# Side-chain preferences of a minibinder against a Helicobacter DUF2147 protein

## The starting design

The target is a DUF2147 domain-containing protein from an unclassified Helicobacter, and the sequence used may cover only one domain of it.

Target sequence: MQGDVKSCLSTQPSATGCLSGFYKVPNFLIFKGGYVYVLVHEGRIFAYGVENLDKSPAGKDPHNPIKSLRERSDKGTIFLKDLKILGMNLRDGFSYNFQNGSTYYTKGKILDSGDLELSFALDSMHILGKSFVWERLSDEQASALGLQKLDNETALKTLVR

Starting binder sequence: SVERVKRIIREIVREFDRNPDKARPRAADLVRELREDGSPESERLAERVIAKFFALEAERRRQ

Backbone model:
Amino acid sequence: MQGDVKSCLSTQPSATGCLSGFYKVPNFLIFKGGYVYVLVHEGRIFAYGVENLDKSPAGKDPHNPIKSLRERSDKGTIFLKDLKILGMNLRDGFSYNFQNGSTYYTKGKILDSGDLELSFALDSMHILGKSFVWERLSDEQASALGLQKLDNETALKTLVR
Amino acid sequence: SVERVKRIIREIVREFDRNPDKARPRAADLVRELREDGSPESERLAERVIAKFFALEAERRRQ
């Protein structure tokens, strides 16, 4: 399945089984890397952090513009939301960065490997943006790392308007 | 030239302090120009502008 994601998408009623899973996110500039879980809900991608690359403890959200949210965990809390799936293209999403309290425009594409190439930008046209790759983990890789997902319903309840 | 681009970058960064809403489109225009050129040096400069603006915007939002 993972090595032929295009075929999976063309034969599945939804993208849920084709894209949902654990991904490794690299450290990059102001973006802290980690292991994330990606879920699909109503044709849109959402993601939350599961574990830091170095296994350090979960952080908080001290830079959130909303003071009452600053004590929330940066693990198990949706940070990527509403990224629309249009074939192999991903459009019109938003990503929150716990490290600085900012939200970025997000788009991307699904690579033939099953990895996601995502662009994070200050502008909706992604001119002031950077791309990097979220590496899809196999079930065996995720199990070896001890990664555990939340119930999708539980994760989605962390969304804030 | 590289020196021209570096001068424009400095000017845009100074303008960001006064008016971020004016500086951001100028930064975007410069990145677009550099990507149209397509040389490795132009791409490196475009990445520098982008990285600088990520840092500036993040710092402004931290209050």

The binder is a 63-residue helical protein that meets the target through its second and third helices. On helix 2, Ala27 rests against target Leu128, while Ala28 and Val31 lie against target Ile127. These target residues belong to a loop.

Helix 3 supplies the rest of the interface. Binder Glu47 forms a salt bridge with target Lys130, and binder Ile50 covers target Leu128 and Gly129. Binder Phe54 sits among target Ile30, Phe31, Tyr104, Leu122 and Gly129. Toward the end of the helix, binder Glu57, Ala58, Arg61 and Arg62 meet target Leu122, Asn100, Ser102 and His63, respectively.

All structures and effects on binding described here are computed, and none is measured. Each variant carries one binder mutation and is compared with the current lead, the best design up to that point.

## The edge of helix 2 and the body of the binder

The R32L variant shows poorer predicted binding than the starting design. Binder Arg32 only grazes target Ile127, whereas leucine settles against it. Pairing two aliphatic side chains is usually favorable, so the new contact does not explain the decline. One possibility is that this peripheral position is better served by a long, charged residue that can remain partly in water. The starting design stays the lead.

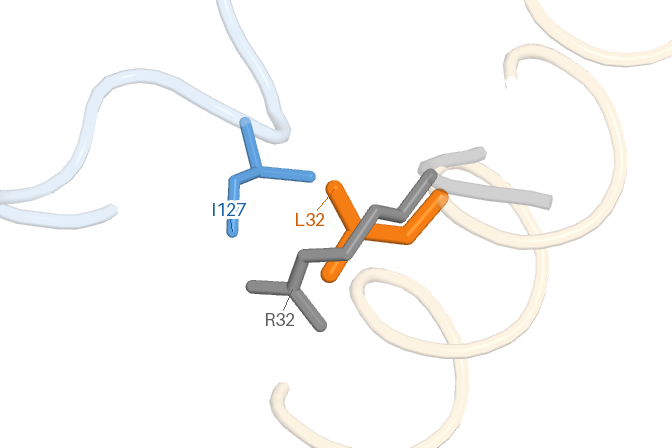
R32L beside target Ile127, with the old side chain in gray, the new one in orange and the target residue in blue. Dashes in these pictures mark polar contacts in a single prediction; only those that persist from model to model count as bonds in the text.

With I8R, the comparison against the starting design comes out better in the prediction. Neither isoleucine nor arginine at this helix 1 position makes a steady contact with the target, so the interface offers no direct explanation. The effect may come through the binder's own fold or its overall charge. I8R is carried forward in the new lead.

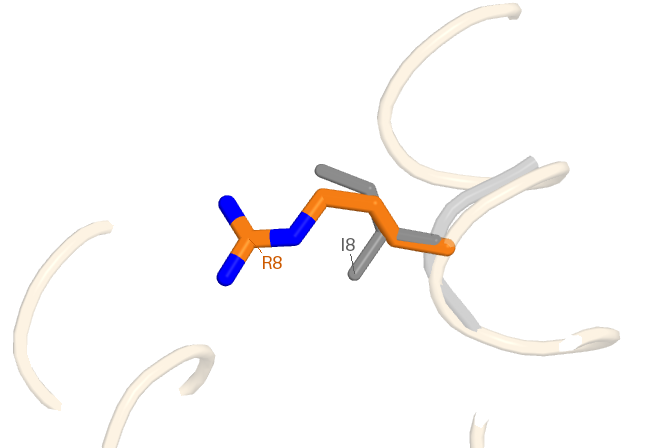
I8R on the binder, with no target residue near enough to be drawn.

## The end of helix 3 and the interface margins

Against the target, R61E is expected to make for a worse binder. In the current lead, binder Arg61 lies along target Gly101 and Ser102. Glutamate keeps the Ser102 contact and adds a hydrogen bond to it, but no longer reaches Gly101. The charge reversal may cost more than that bond returns, since a carboxylate is hard to strip of water and finds no salt-bridge partner here. Arg61 is retained.

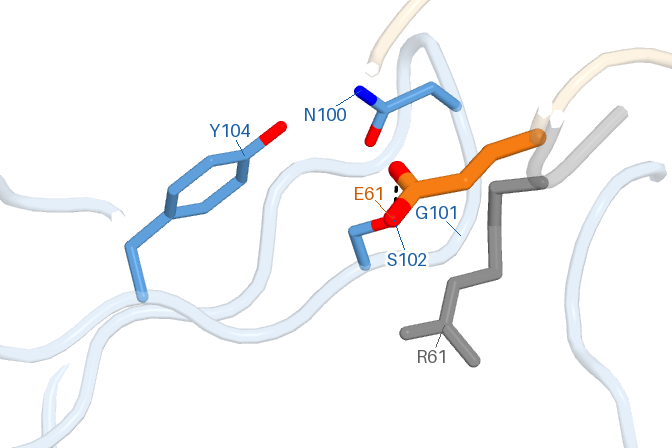
R61E with target Asn100, Gly101, Ser102 and Tyr104.

When R32K is evaluated, the result is modelled as about as tight a binder as the current lead. Lysine makes fuller contact with target Ile127 than arginine does, while binder Arg61 loses its contact with target Ser102. Both leucine and lysine thus reach Ile127 without benefit. Only lysine preserves predicted binding, which suggests that a charged, flexible side chain matters more here than closer packing. The lead is unchanged.

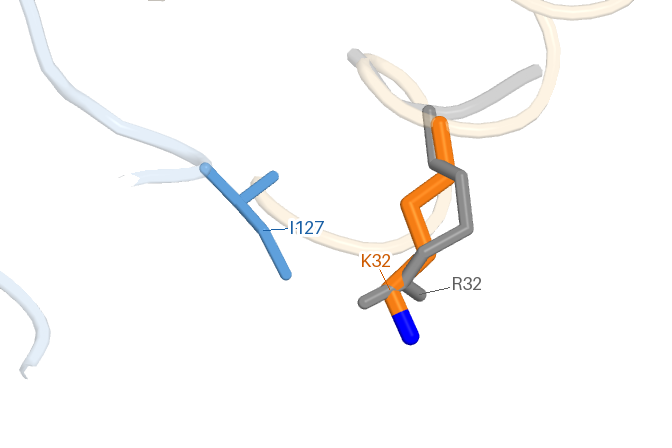
R32K next to target Ile127.

The A58D variant shows far better predicted binding. Binder Ala58 simply touches target Asn100, whereas aspartate forms a hydrogen bond with it and also contacts target Ile30. Farther along the helix, binder Arg61 gains contact with target Asn100 and binder Arg62 with target Gln99, although binder Phe54 loses target Ile30.

A short carboxylate is a good acceptor for an asparagine amide and has little flexibility to give up on binding. It plausibly fixes the end of helix 3 against this polar loop, helping the nearby arginines to engage. A58D joins I8R in the lead.

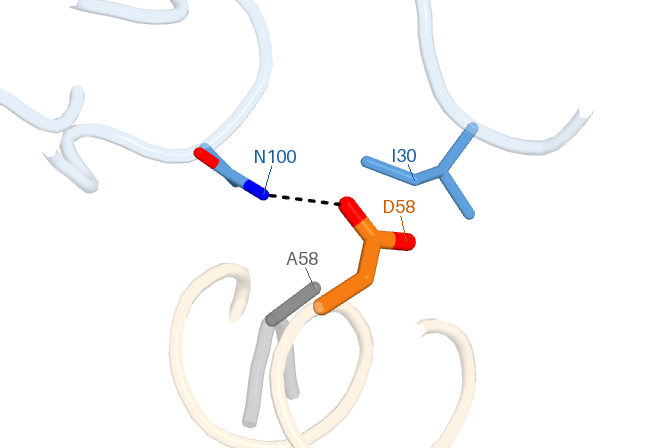
A58D with target Ile30 and Asn100.

For A51D, the computed comparison with the current lead is roughly even. Binder Ala51 on helix 3 has no steady partner, and aspartate introduces a salt bridge to target Lys130. That lysine already pairs with binder Glu47 in the starting design, and another acid may add little once the cost of displacing water is paid. The mutation is not carried forward.

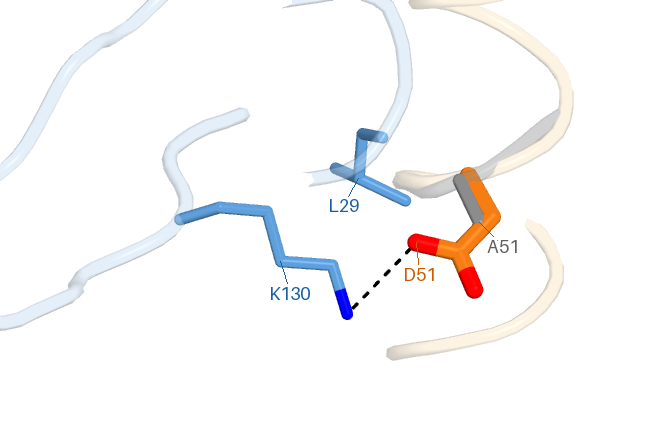
A51D with target Leu29 and Lys130.

R61M makes for an essentially unchanged binder in the prediction. Binder Arg61 now touches target Asn100 and forms a hydrogen bond with target Ser102. Methionine lies against both residues without that bond. Its long, neutral side chain appears to be an adequate substitute, implying that the earlier penalty from glutamate reflects more than the loss of a positive charge. The lead keeps arginine.

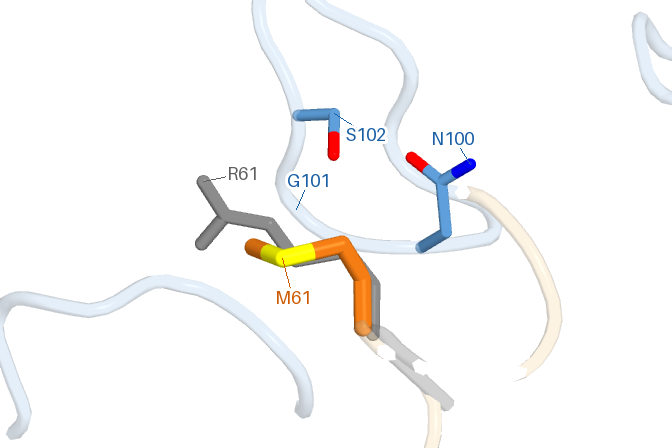
R61M with target Asn100, Gly101 and Ser102.

## Helix 2 at the Ile127 loop

Evaluation of A28K yields a binder predicted to be tighter than the current lead. Binder Ala28 contacts target Ile127 and Leu128, and lysine preserves these contacts while extending to target Asp123. On helix 3, Phe53 gains target Leu128, and Phe54 gains target Ile30 and Ala121 while leaving Gly129.

Lysine suits a loop of mixed character, because its methylene groups can cover nonpolar residues while its amine can approach an acid. No salt bridge with Asp123 is modelled, however, so the gain may owe as much to the altered seating of the phenylalanines as to charge. The lead becomes I8R/A28K/A58D.

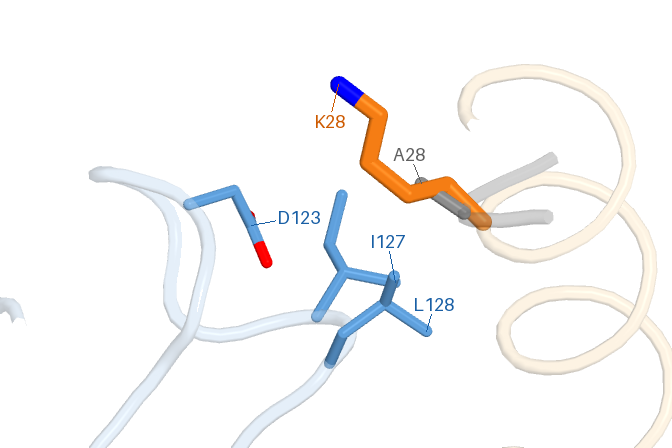
A28K with target Asp123, Ile127 and Leu128.

## Helix 3 at the Asn100 loop

The R62K variant shows practically unchanged predicted binding. Binder Arg62 contacts target His63, Gln99 and Asn100 and donates a hydrogen bond to the Gln99 backbone. Lysine keeps only the Asn100 contact. The wider reach of arginine therefore seems dispensable, perhaps because the penultimate residue of the chain is mobile and well solvated. The lead stays as it is.

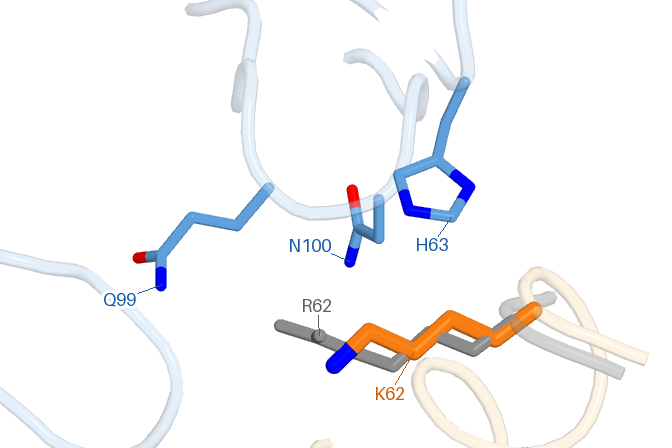
R62K with target His63, Gln99 and Asn100.

R61M, now tested in the lead containing Lys28, again comes out about equivalent in the calculation. Here binder Arg61 forms hydrogen bonds with the backbone of target His63 and Asn100 and lies against Asn100 and Gly101. Methionine merely brushes target Asn100 and Ser102. Although the arginine looks well anchored, its bonds apparently contribute little net benefit. Methionine is not adopted.

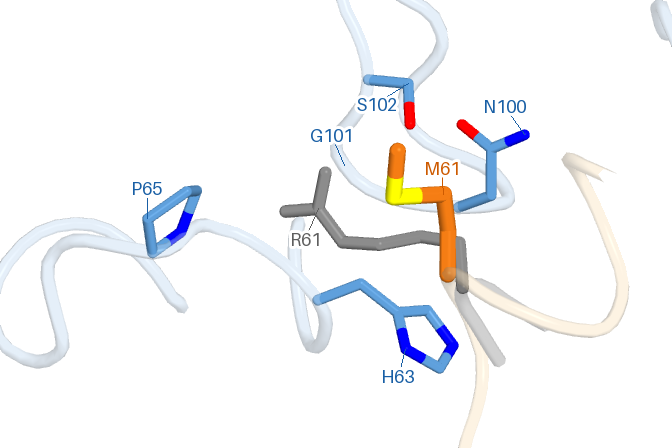
R61M with target His63, Pro65, Asn100, Gly101 and Ser102.

## The hydrophobic center and positions around it

F54W is predicted to make for a far worse binder. Binder Phe54 occupies a largely nonpolar pocket formed by target Leu29, Ile30, Phe31, Tyr104, Ala121 and Leu122. Tryptophan keeps most of these neighbors, exchanges Ala121 for Phe120 and adds a hydrogen bond to the backbone of target Leu128.

The changes spread across the interface. Binder Phe53 gains target Leu122 and binder Arg61 gains target Ser102, but Arg61 loses its backbone hydrogen bonds to target His63 and Asn100, and binder Val31 loses target Leu128. The larger indole ring probably fits only by shifting the binder, at a cost the new bond cannot cover. Phe54 is retained.

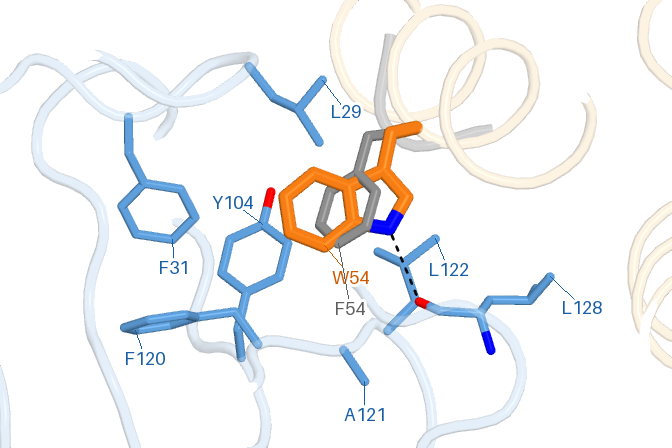
F54W among target Leu29, Phe31, Tyr104, Phe120, Ala121, Leu122 and Leu128.

With E15L, the modelled binder is about as tight as the current lead. Position 15 is on helix 1, and neither glutamate nor leucine holds a contact with the target. The neutral result is consistent with that separation, and the lead keeps Glu15.

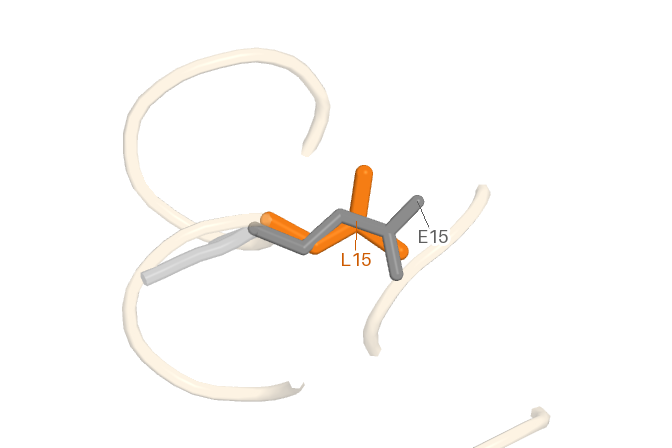
E15L on the binder, with no target residue within drawing range.

The F53M variant shows much the same computed binding as the lead. Binder Phe53 rests against target Leu128, and methionine takes over that contact. A sizable nonpolar side chain seems sufficient here, with no evident need for an aromatic ring. Phe53 stays.

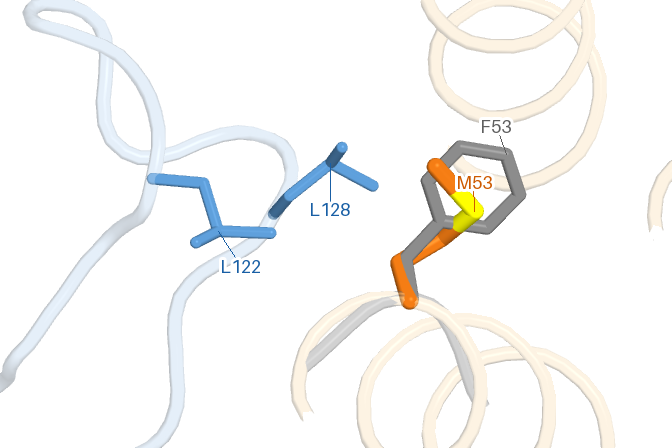
F53M with target Leu122 and Leu128.

For E47S, the prediction is again close to that for the current lead. Serine replaces the salt bridge from binder Glu47 to target Lys130 with a hydrogen bond to the same lysine. Binder Arg35 gains a hydrogen bond to the backbone of target Gly129, while binder Arg61 and Arg62 lose target Gly101 and Gln99, respectively. Together with A51D, this suggests that charge pairing with Lys130 is not decisive. The lead is unchanged.

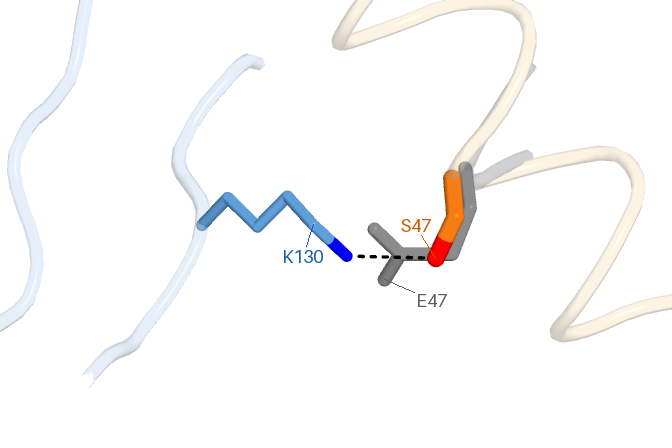
E47S next to target Lys130.

R35Q makes for a binder of similar expected strength. Binder Arg35 on helix 2 only skims target His126, Ile127 and Gly129, and the shorter glutamine has no steady contact. Binder Arg61 also loses its hydrogen bond to the target Asn100 backbone. These marginal interactions appear to carry little weight, and the mutation is set aside.

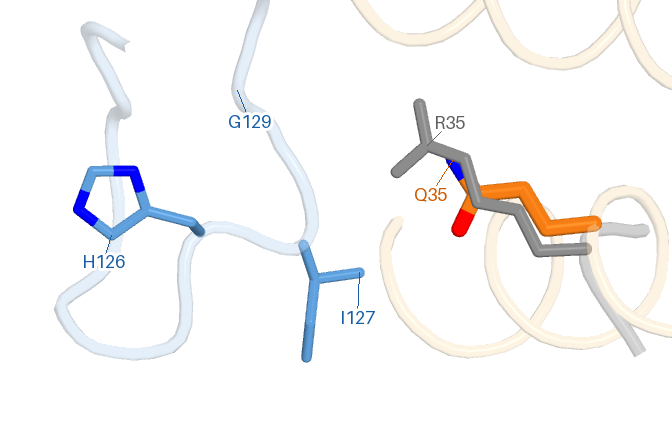
R35Q with target His126, Ile127 and Gly129.

## The target-facing side of helix 3

When E57S is evaluated, the resulting binder is predicted to be looser than the current lead. Binder Glu57 lies against target Leu122, which serine scarcely reaches. Binder Phe53 moves into contact with Leu122, and binder Arg24 forms a hydrogen bond with its backbone. Meanwhile, binder Phe54 trades target Ala121 for Gly129, and binder Val31 loses target Leu128.

The methylene groups of glutamate probably help to cover Leu122, and its neighbors do not seem to make up for their removal. Serine is also less favorable in a helix, which may contribute. Glu57 is retained.

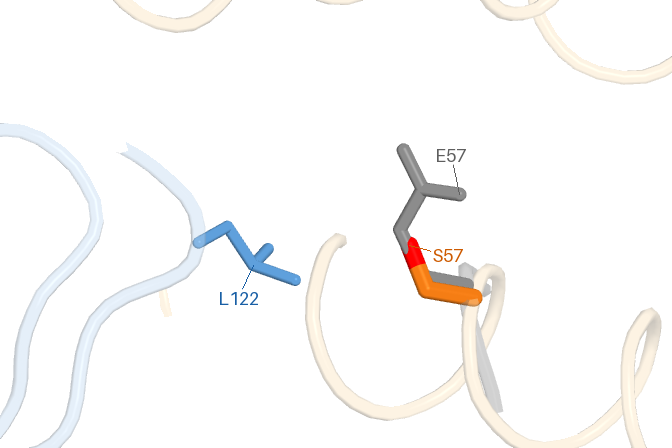
E57S beside target Leu122.

The D58E variant shows far poorer predicted binding. Glutamate still touches target Asn100, but it lacks the hydrogen bond that binder Asp58 makes there, as well as the contact with target Ile30. Binder Arg61 loses its packing against Asn100, binder Arg62 its packing against target Gln99, and binder Val31 its contact with target Leu128. Binder Arg35 gains a hydrogen bond to the target Gly129 backbone.

Because the charge is conserved, the likely cause is geometry, with the extra methylene carrying the carboxylate out of position. Alanine appears to lack the needed acceptor and glutamate to misplace it. Asp58 stays in the lead.

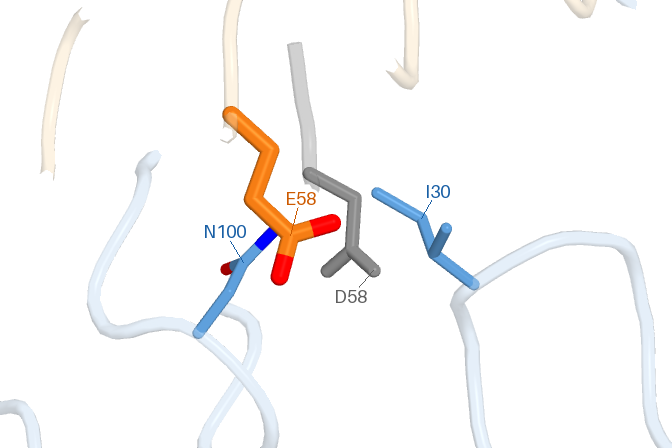
D58E with target Ile30 and Asn100.

R61N comes out roughly level with the current lead in the prediction. Asparagine gives up arginine's hydrogen bonds to the backbone of target His63 and Asn100, and its contact with Gly101. It stays against Asn100 and forms a hydrogen bond with target Ser102. Glutamate also bonds to Ser102 yet fares worse in the earlier lead, so negative charge is the most plausible liability at this position. Arg61 is kept.

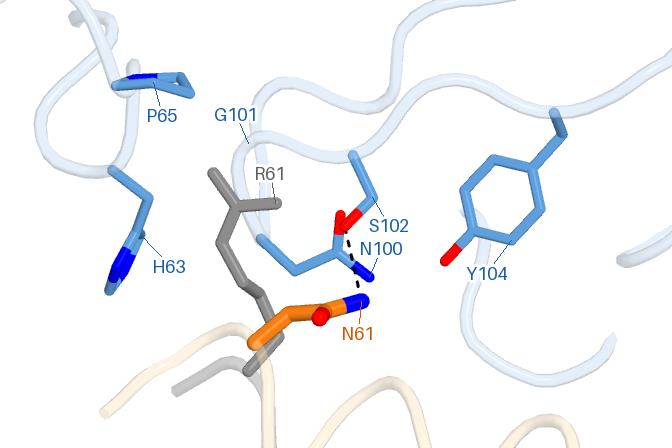
R61N with target His63, Pro65, Asn100, Gly101, Ser102 and Tyr104.

I50N is expected to make for a far worse binder. Binder Ile50 covers target Leu128 and Gly129, but the asparagine variant cannot be placed on the target with confidence, so its contacts are unknown. A reasonable inference is that this site needs a nonpolar side chain and that an amide cannot replace the lost packing. Ile50 is retained.

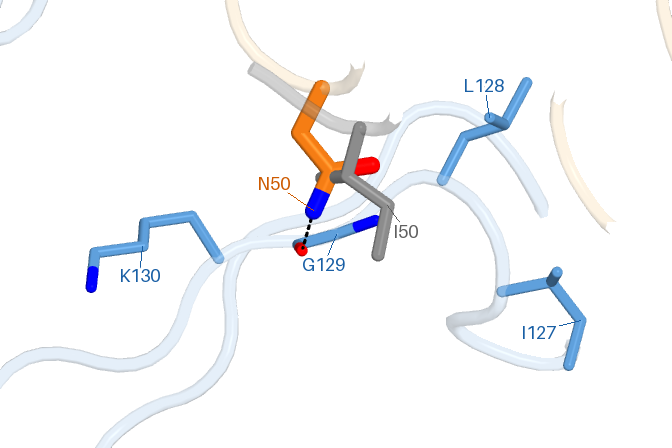
I50N with target Ile127, Leu128, Gly129 and Lys130.

## The resulting design

The best design overall is I8R/A28K/A58D. Its predicted binding is far better than that of the starting design, and its interface is modelled with confidence.

Final binder sequence: SVERVKRRIREIVREFDRNPDKARPRAKDLVRELREDGSPESERLAERVIAKFFALEDERRRQ

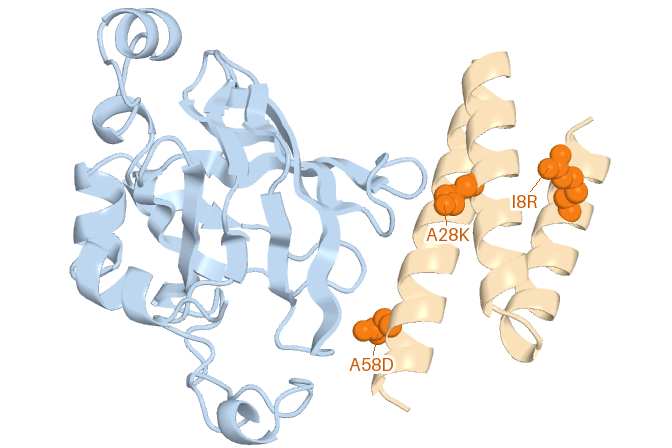
The final complex, with the target in pale blue, the binder in pale orange and the side chains that differ from the start as orange spheres.

## What the target favors in a binder

The predictions favor a closely fitted nonpolar center on helix 3. Binder position 54 suits phenylalanine in the pocket around target Ile30, Phe31, Tyr104 and Leu122, and position 50 suits isoleucine against target Leu128 and Gly129. Beside them, position 57 favors a side chain long enough to cover target Leu122, as glutamate does, while position 53 accepts phenylalanine or methionine.

Polar residues flank this center. Aspartate at binder position 58, bonded to target Asn100, gives the largest predicted gain. Lysine at position 28 helps where helix 2 meets target Asp123, Ile127 and Leu128. Arginine at position 8 is also favored, for reasons the contacts do not reveal.

The margins are more permissive. Binder positions 35, 47, 51 and 62 tolerate the substitutions tested, and position 61 accepts arginine, methionine or asparagine. The predictions argue most strongly against tryptophan at 54, asparagine at 50 and glutamate at 58, and also against serine at 57, glutamate at 61 and leucine at 32. Across this site, they favor side chains of the proper size and polarity over the mere addition of a hydrogen bond or salt bridge.